Variants of a minibinder against bacterial dihydrofolate reductase

The target is a bacterial dihydrofolate reductase with the sequence: MKISIIVAMSNNSVIGFKNGLPWYLSEDLKNFKKTTLNHTVIMGRKTFDSIGKPLKDRKNIVITRNTSLRISGVVVVNSLSEAISMVKIPNEIFIIGGEQIYKSALPLATNLYITRVDGDFDGDAFFPHYDQNEWKEVGREDLISEKKIKFSFLKYERK

The starting design is a 63-residue minibinder with the sequence: SIEEERRTIKYANEQLAILKRLFAEGKDIDNEKFKLHQFILLHVEDKDVIKSVDELFKAVLAQ

This is the structural model for those sequences.
């Protein structure tokens, strides 16, 4: 089973600012949809609150300590391990944030899908440090947005 | 569903109108702009709504 992290981050590792993204990059959201479509997505409660409603055509799992919470279209669990255990068929699952969920997921992750946004941005959420020697680059696409922002779609597999 | 898509578009347009008004009044809309941008790109496929949010962001970034 592939346990994949998908994340967009700046050069200074920013992944969020005030419950959103600090950059203007529609190409990243299109890539996110294409990559995750028809898969299970796992997220923390703050990330769910930020996206506002379940992502269409994906199984949505939200991790929160408030397991009495009921959200239409969402499976609510109290841990990352519980979320992963609910996937019964060998498949790819996507961890989509936020910061604390990424930190918990990194030791278990088998794949990284990283959108690297060229530049430094103000932020209040960051991707955790990880040892790049543990990861093999298996895909790279360098791009320039309509707004002239340089960015890359990177894919890594754990060695 | 068609009904859920219509409700989502209605919500997005209402929020966009509010933010455009606040921006024109000189109010700080950064946090709400950020949230609405993400919501629209994640949930809305209507091209006119997407274009409207893109125009708002351009105006704010030009400040």
């Amino acid at each position: 089973m592939k346990i994949s992290i998908i994340v967009a981050m700046s050069n200074n590792s920013v992944i969020g600012f005030k419950n959103g993204l600090p950059w203007y990059l529609s190409e990243d959201l299109k890539n996110f949809k294409k990559t995750t479509l028809n898969h299970t997505v796992i997220m923390g409660r703050k990330t769910f609150d930020s996206i506002g409603k379940p992502l269409k055509d994906r199984k949505n799992i939200v991790i929160t300590r408030n397991t009495s919470l009921r959200i239409s279209g969402v499976v609510v669990v109290n841990s990352l391990s519980e979320a992963i255990s609910m996937v019964k068929i060998p498949n790819e699952i996507f961890i989509i944030g936020g910061e604390q969920i990424y930190k918990s997921a990194l030791p278990l992750a088998t794949n990284l899908y990283i959108t690297r946004v060229d530049g430094d941005f103000d932020g209040d959420a960051f991707f955790p440090h990880y040892d790049q020697n543990e990861w093999k680059e298996v895909g790279r696409e360098d791009l320039i947005s309509e707004k002239k922002i340089k960015f890359s779609f990177l894919k890594y597999e754990r060695k | 569903s068609i009904e859920e898509e219509r409700r989502t578009i209605k919500y997005a347009n209402e929020q966009l109108a509010i933010l455009k008004r606040l921006f024109a009044e000189g109010k700080d809309i950064d946090n709400e702009k950020f949230k609405l941008h993400q919501f629209i790109l994640l949930h809305v496929e209507d091209k006119d709504v997407i274009k409207s949010v893109d125009e708002l962001f351009k105006a704010v970034l030009a400040q």

Every structure and binding outcome described here is a computational prediction, not a measurement.

The first variant carries K35E and Q38M in helix 2 of the binder. K35 rests against target N19, while Q38 only grazes target L21, S50 and I51. The variant ranks lower than the starting design. It has no reliably predicted position on the target, so its contacts cannot show whether the charge reversal or the loss of the glutamine amide is responsible.

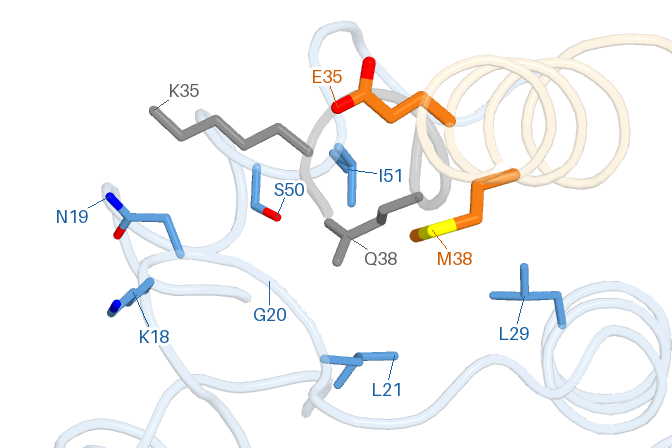
Binder mutations Q38M and K35E near target N19, L21, S50 and I51, with old side chains in gray, new ones in orange and target residues in blue. Dashes in these pictures mark polar contacts in a single prediction; a bond that most other predictions lack is treated as absent in the text.

N31E and H43D place two acids on helix 2. Binder N31 lies against target K18, and H43 hydrogen-bonds to the backbone of target I51 while leaning on K53. Computed binding goes down, and the binding mode becomes uncertain. Nearby target lysines are apparently not enough to make these acids favorable; aspartate may be unable to replace the histidine's backbone bond.

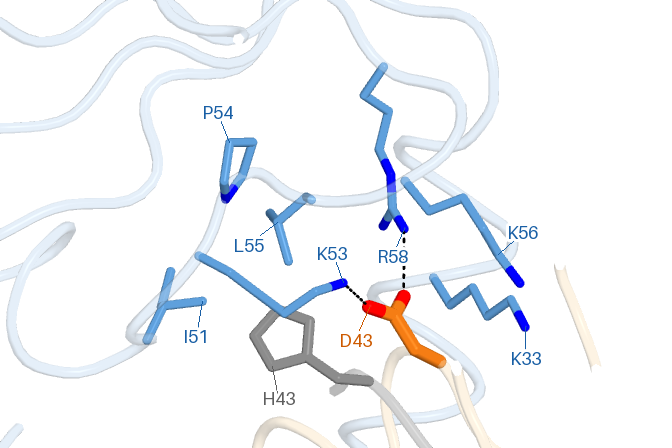
Binder mutation H43D with target I51, K53, P54 and L55.

The next variant combines E4Q, at a helix 1 residue that forms a salt bridge with target K53, and H43Y, at the histidine that contacts target I51 and K53. Predicted affinity is far lower, and no dependable complex emerges. Glutamine lacks the charge for the salt bridge, and tyrosine may be too long for the histidine's site, but the two effects cannot be separated.

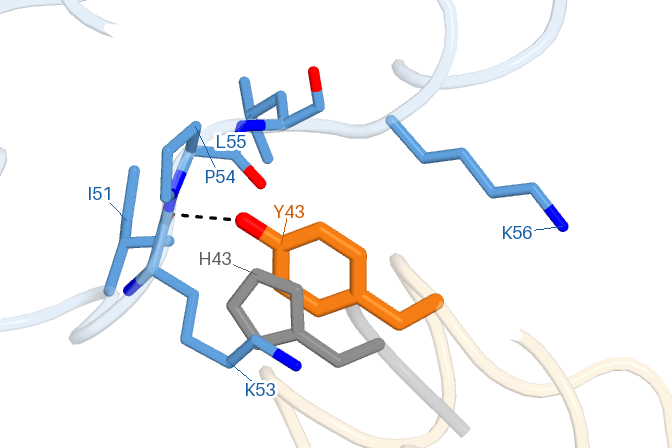
Binder mutation H43Y beside target I51, K53 and L55.

D54E and E55Q are conservative mutations in helix 3, where D54 only brushes target Y24 and E55 has no lasting contact with the target. This variant ranks about level with the starting design, which is retained. Neither new residue engages the target steadily, which probably explains the lack of effect.

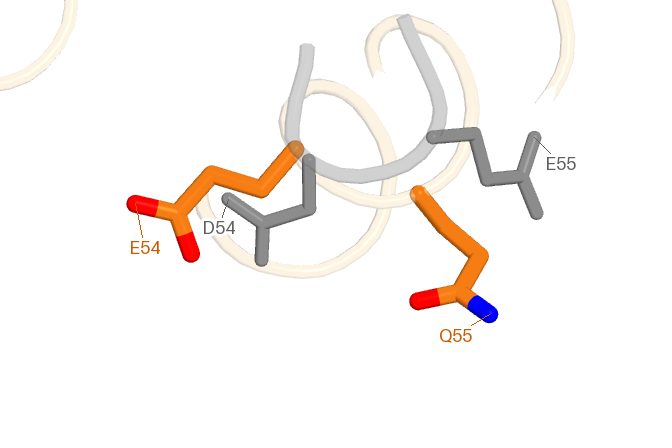
Binder mutations D54E and E55Q, with the old binder superposed on the new pose and no target residue close enough to draw.

Q38R lengthens the helix 2 residue that skims target L21, S50 and I51, and F57Y adds a hydroxyl to a helix 3 ring with no steady target contact. Computed binding is essentially unchanged, and neither mutation is kept. R38 reaches target L29 and hydrogen-bonds to S50, while Y57 lies against target Y24 and K147. The cost of taking these polar groups out of water may offset the added contacts.

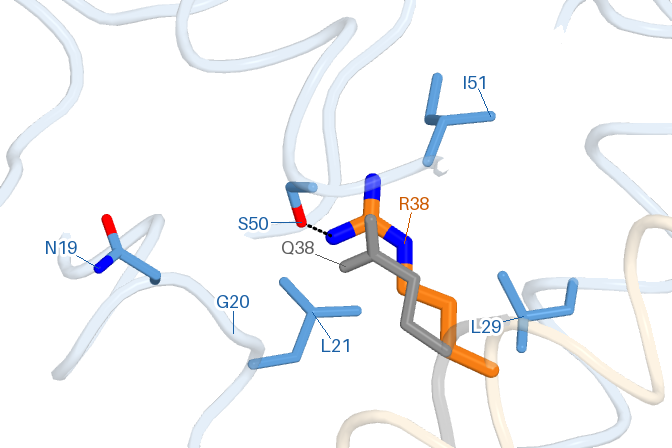
Binder mutation Q38R among target L21, L29, S50 and I51.

H43E alone replaces the histidine that bonds to the backbone of target I51 and rests on K53. The variant is predicted to bind far more weakly, and its placement is unreliable. The loss belongs to this one position. A plausible reason is that histidine can donate a hydrogen bond and offer a flat face to the lysine side chain, whereas a charged glutamate is poorly suited to both roles.

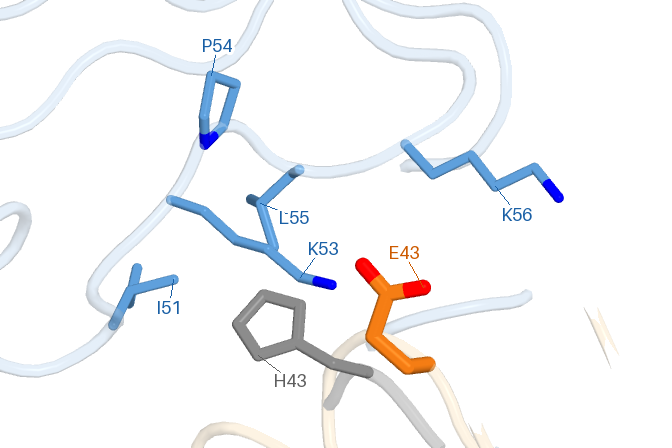
Binder mutation H43E next to target I51, K53 and P54.

N31V and Q38A remove two amides from helix 2, one against target K18 and the other in light contact with target L21, S50 and I51. The pair ranks lower than the starting design. With no well-defined complex, the cause remains open, although alanine may leave empty space near the middle of the interface.

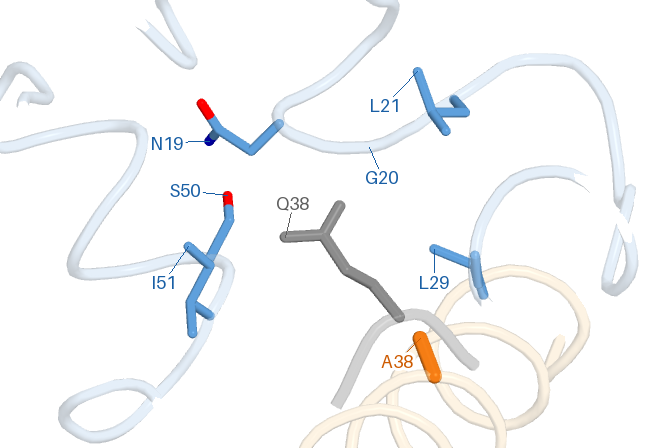
Binder mutation Q38A with target L21, L29, S50 and I51.

N31Q extends the binder residue next to target K18, and F39E replaces the helix 2 ring that lies against target K53. Computed binding goes down sharply, and the binder has no settled position. Although glutamate complements lysine in charge, the nonpolar stem of K53 may be better served by an aromatic ring. A contribution from N31Q cannot be excluded.

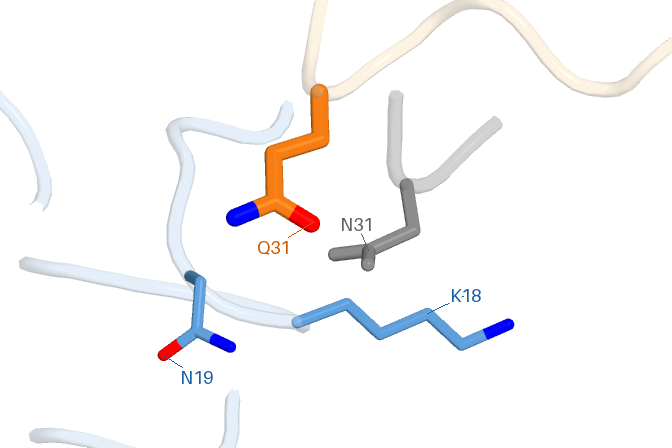
Binder mutation N31Q beside target K18 and N19.

H43Q puts a neutral amide in place of the ring that contacts target I51 and K53. Predicted affinity is lower, again without a trustworthy binding mode. The loss is smaller than with H43E, perhaps because glutamine can still donate a hydrogen bond. Together with the aspartate and tyrosine variants, this suggests that the site favors both the shape and the bonding geometry of histidine.

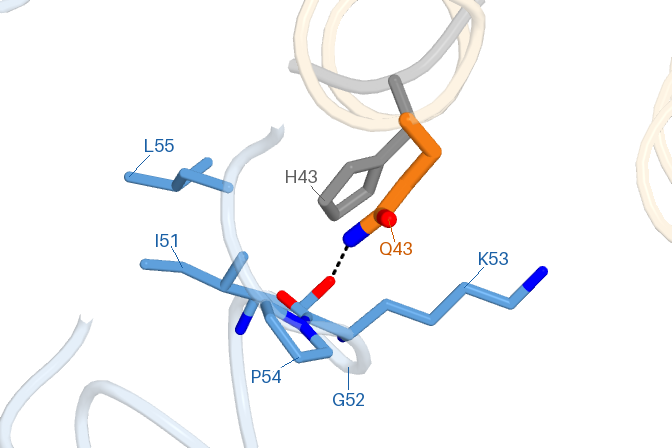
Binder mutation H43Q alongside the target segment from I51 to L55.

F34E and D54H alter two marginal contacts: F34 in helix 2 grazes target L21 and P22, and D54 in helix 3 grazes target Y24. The variant is predicted to bind more weakly than the starting design. Its position on the target is too uncertain for contacts to explain the decline.

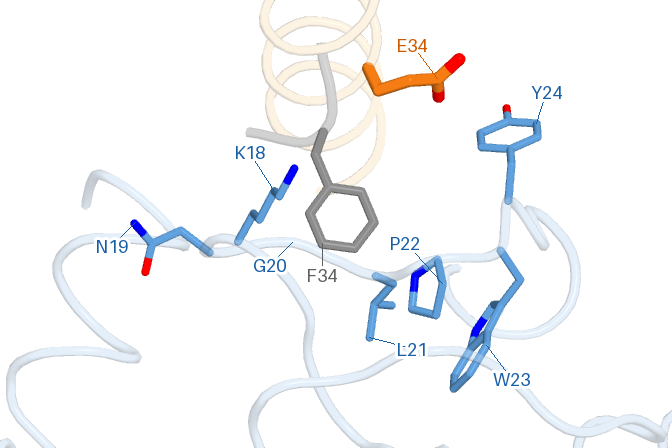
Binder mutation F34E near target L21, P22, W23 and Y24.

F34K places a lysine at the same lightly engaged position by target L21 and P22, and K58D reverses the charge of a helix 3 residue with no stable target contact. The variant ranks far higher and becomes the best design so far. K34 hydrogen-bonds to the backbone of target P22 and lies along P22, W23 and Y24, while D58 forms a salt bridge with target K147. Binder K33 also gains contact with target Y24, and binder H37 now touches and hydrogen-bonds to target S26. Lysine probably suits this loop by combining a flexible nonpolar stem with a donor at its tip, and aspartate complements K147, but neither mutation can be credited alone.

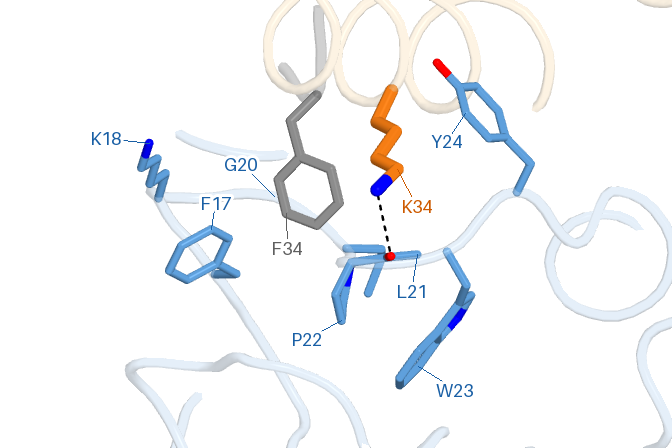
Binder mutation F34K with the target loop residues L21, P22, W23 and Y24.

With F34K and K58D carried forward, K35V shortens a helix 2 lysine that hydrogen-bonds to the backbone of target K18 and rests against N19. Computed binding goes down. V35 makes only glancing contact with target K18, N19 and G20, and binder D54 loses a hydrogen bond to target S26, although binder E4 gains a salt bridge with target K53. Valine seems too short for this loop, and its side chain cannot form hydrogen bonds.

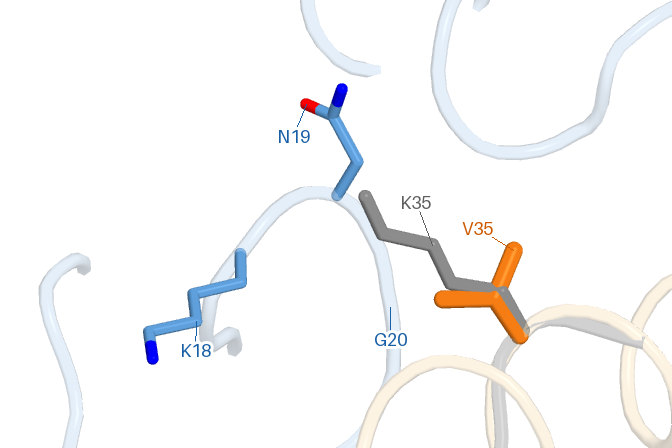
Binder mutation K35V beside target K18, N19 and G20.

K33L and H37K change residues one turn apart on helix 2. Binder K33 touches and hydrogen-bonds to target Y24, and H37 lies against target Y24 and S26, with a hydrogen bond to the serine. Predicted affinity is far lower than for the best design so far, and no reliable complex is obtained. A flexible, charged lysine may be a poor substitute for the compact ring at position 37, though that mutation is not tested alone.

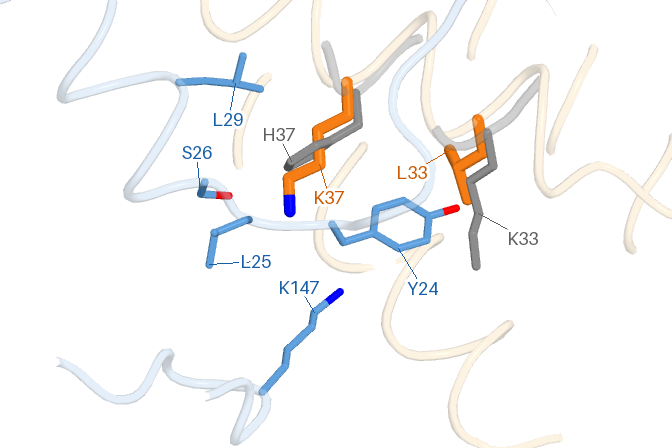
Binder mutations H37K and K33L near target Y24 and S26, with the variant superposed on the earlier design's pose.

L41Y enlarges a helix 2 residue that contacts target S26 and L29 and hydrogen-bonds through its own backbone to target K33. The variant is predicted to bind far more tightly and becomes the best design so far. Y41 keeps the contacts with S26 and L29 and extends to target K30, suggesting that the larger ring covers this target helix more fully. Binder D30 also gains backbone and side-chain hydrogen bonds to target Y24. These gains apparently outweigh the loss of hydrogen bonds from binder N31 and H37 to target K18 and S26, respectively, and of binder Q38's contact with target L29.

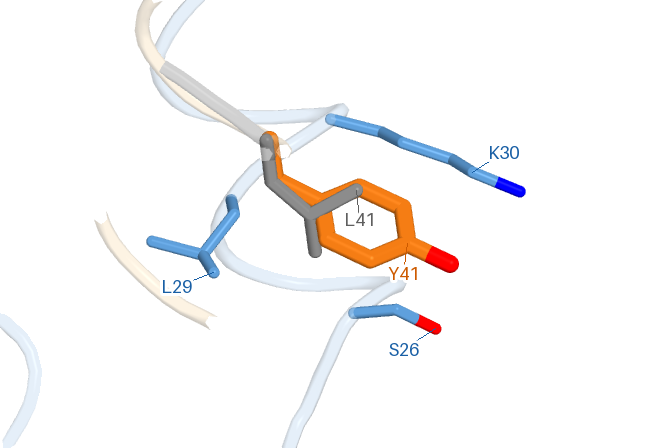
Binder mutation L41Y against target S26, L29 and K30.

S1D and T8Y are made in the design that now includes Y41. The binder's N-terminal S1 brushes target K56, and T8 in helix 1 hydrogen-bonds to target K53. The variant ranks far lower. D1 remains marginal, while Y8 leans on K53 without the hydrogen bond, and binder F39 loses its contact with that lysine, possibly displaced by the new ring. Binder D30 also loses a hydrogen bond to target Y24, and binder E45 leaves target K56. New polar contacts, from binder Q38 to target S50 and from E45 to target K33, do not appear to compensate.

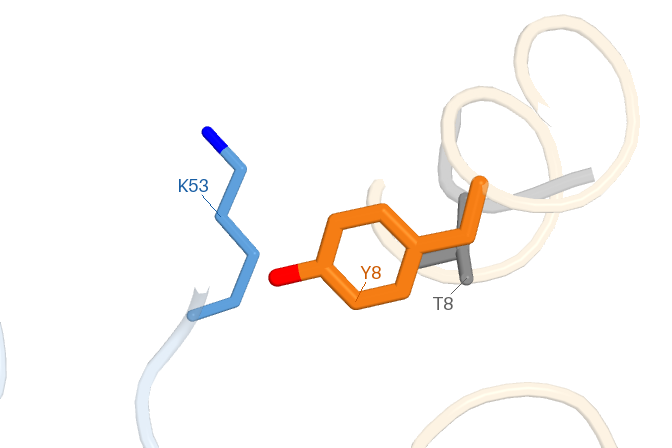
Binder mutation T8Y next to target K53.

N31V and F57V introduce valines at a binder position that touches target K18 and at a helix 3 position with no persistent target contact. Predicted affinity is lower than for the best design so far. V31 still meets K18 and V57 remains unengaged, but binder D30 loses its backbone hydrogen bond to target Y24. A branched side chain at position 31 may disturb its neighbor, which would fit the lower rank of the earlier variant containing N31V.

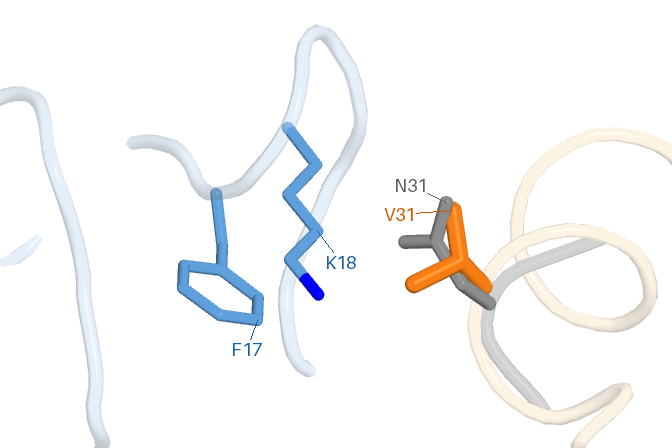
Binder mutation N31V with target F17 and K18.

F57V is next paired with K33L. Binder K33 lies against target Y24, while F57 has no steady partner on the target. Computed binding goes up, and both mutations enter the best design so far. L33 and V57 both contact Y24, as do binder D30 and L61, and L61 also reaches target K147; binder E45 loses its packing and salt bridge with target K56. The likely benefit is a nonpolar cluster around the tyrosine ring. Each mutation appeared earlier in a lower-ranking pair, so either they work together or their earlier partners, H37K and N31V, caused those losses.

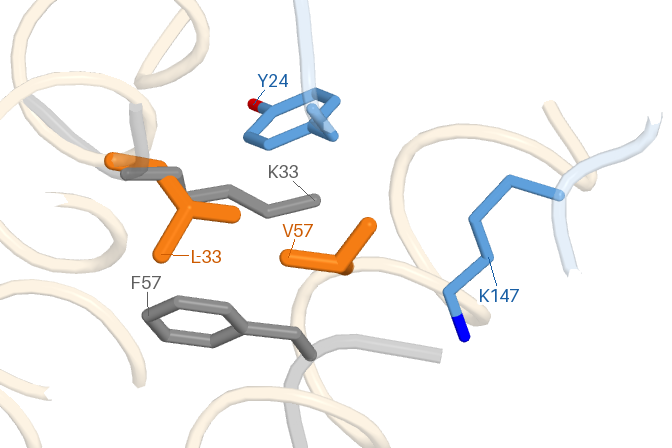
Binder mutations K33L and F57V with target Y24 and K147.

D30L and D54W replace two binder aspartates with larger, hydrophobic residues. D30 in helix 2 rests on target Y24 and hydrogen-bonds to it through both backbone and side chain, whereas D54 only skims target K147. The variant is predicted to bind far more weakly. L30 still touches Y24 but without the hydrogen bonds, and binder K34 loses contact with target W23. W54 meets target Y24, E146 and K147 and hydrogen-bonds to E146, yet this added surface may either crowd the site or fail to repay the lost bonds.

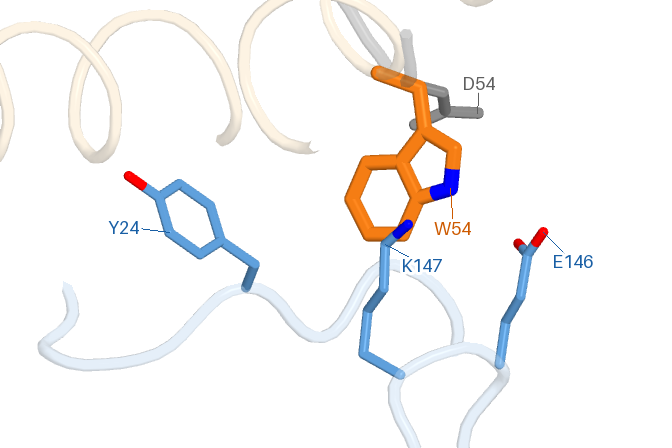
Binder mutation D54W among target Y24, E146 and K147.

L42E changes the helix 2 leucine that sits among target L29, F32, I51 and L55, and D58N neutralizes the binder's salt-bridge partner for target K147. Predicted affinity is far lower, and the binder can no longer be placed with confidence. Burying a carboxylate in a hydrophobic pocket is probably costly, and removing the charge opposite K147 may add to the loss.

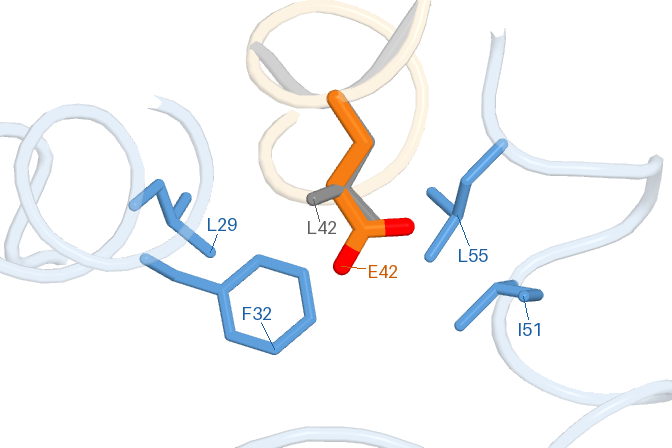
Binder mutation L42E amid target L29, F32, I51 and L55, with the variant superposed on the earlier design's pose.

The best design overall carries K33L, F34K, L41Y, F57V and K58D. It ranks far higher than the starting design, and its interface is predicted with confidence. Its sequence is: SIEEERRTIKYANEQLAILKRLFAEGKDIDNELKKLHQFIYLHVEDKDVIKSVDELVDAVLAQ

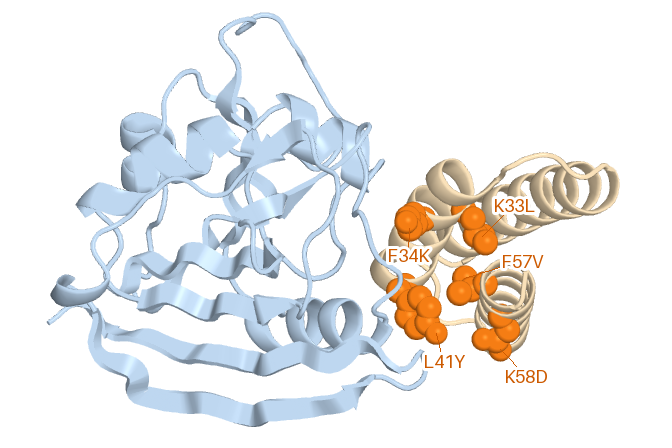
The final complex, with the target in pale blue, the binder in pale orange and the side chains that differ from the start as orange spheres.

The predictions favor a binder whose helix 2 carries most of the interface, with leucine at position 42 in the hydrophobic pocket of target L29, F32, I51 and L55. Single mutations give the clearest support for tyrosine at 41 across target S26, L29 and K30, histidine at 43 against the backbone of target I51, and lysine at 35 beside target N19.

The remaining preferences rest on paired mutations. Around target Y24, the predictions favor hydrogen bonding from binder D30, the ring of H37, and nonpolar side chains at 33 and 57, with a lysine at 34 reaching the backbone of target P22. They also favor an acid at binder position 58 opposite target K147, asparagine at 31 beside target K18, and the retention of binder E4, T8 and F39 around target K53. They disfavor acids at binder positions 31, 34, 35, 39, 42 and 43, even where a target lysine is close, and bulky or nonpolar replacements that give up the hydrogen bonds at positions 8 and 30.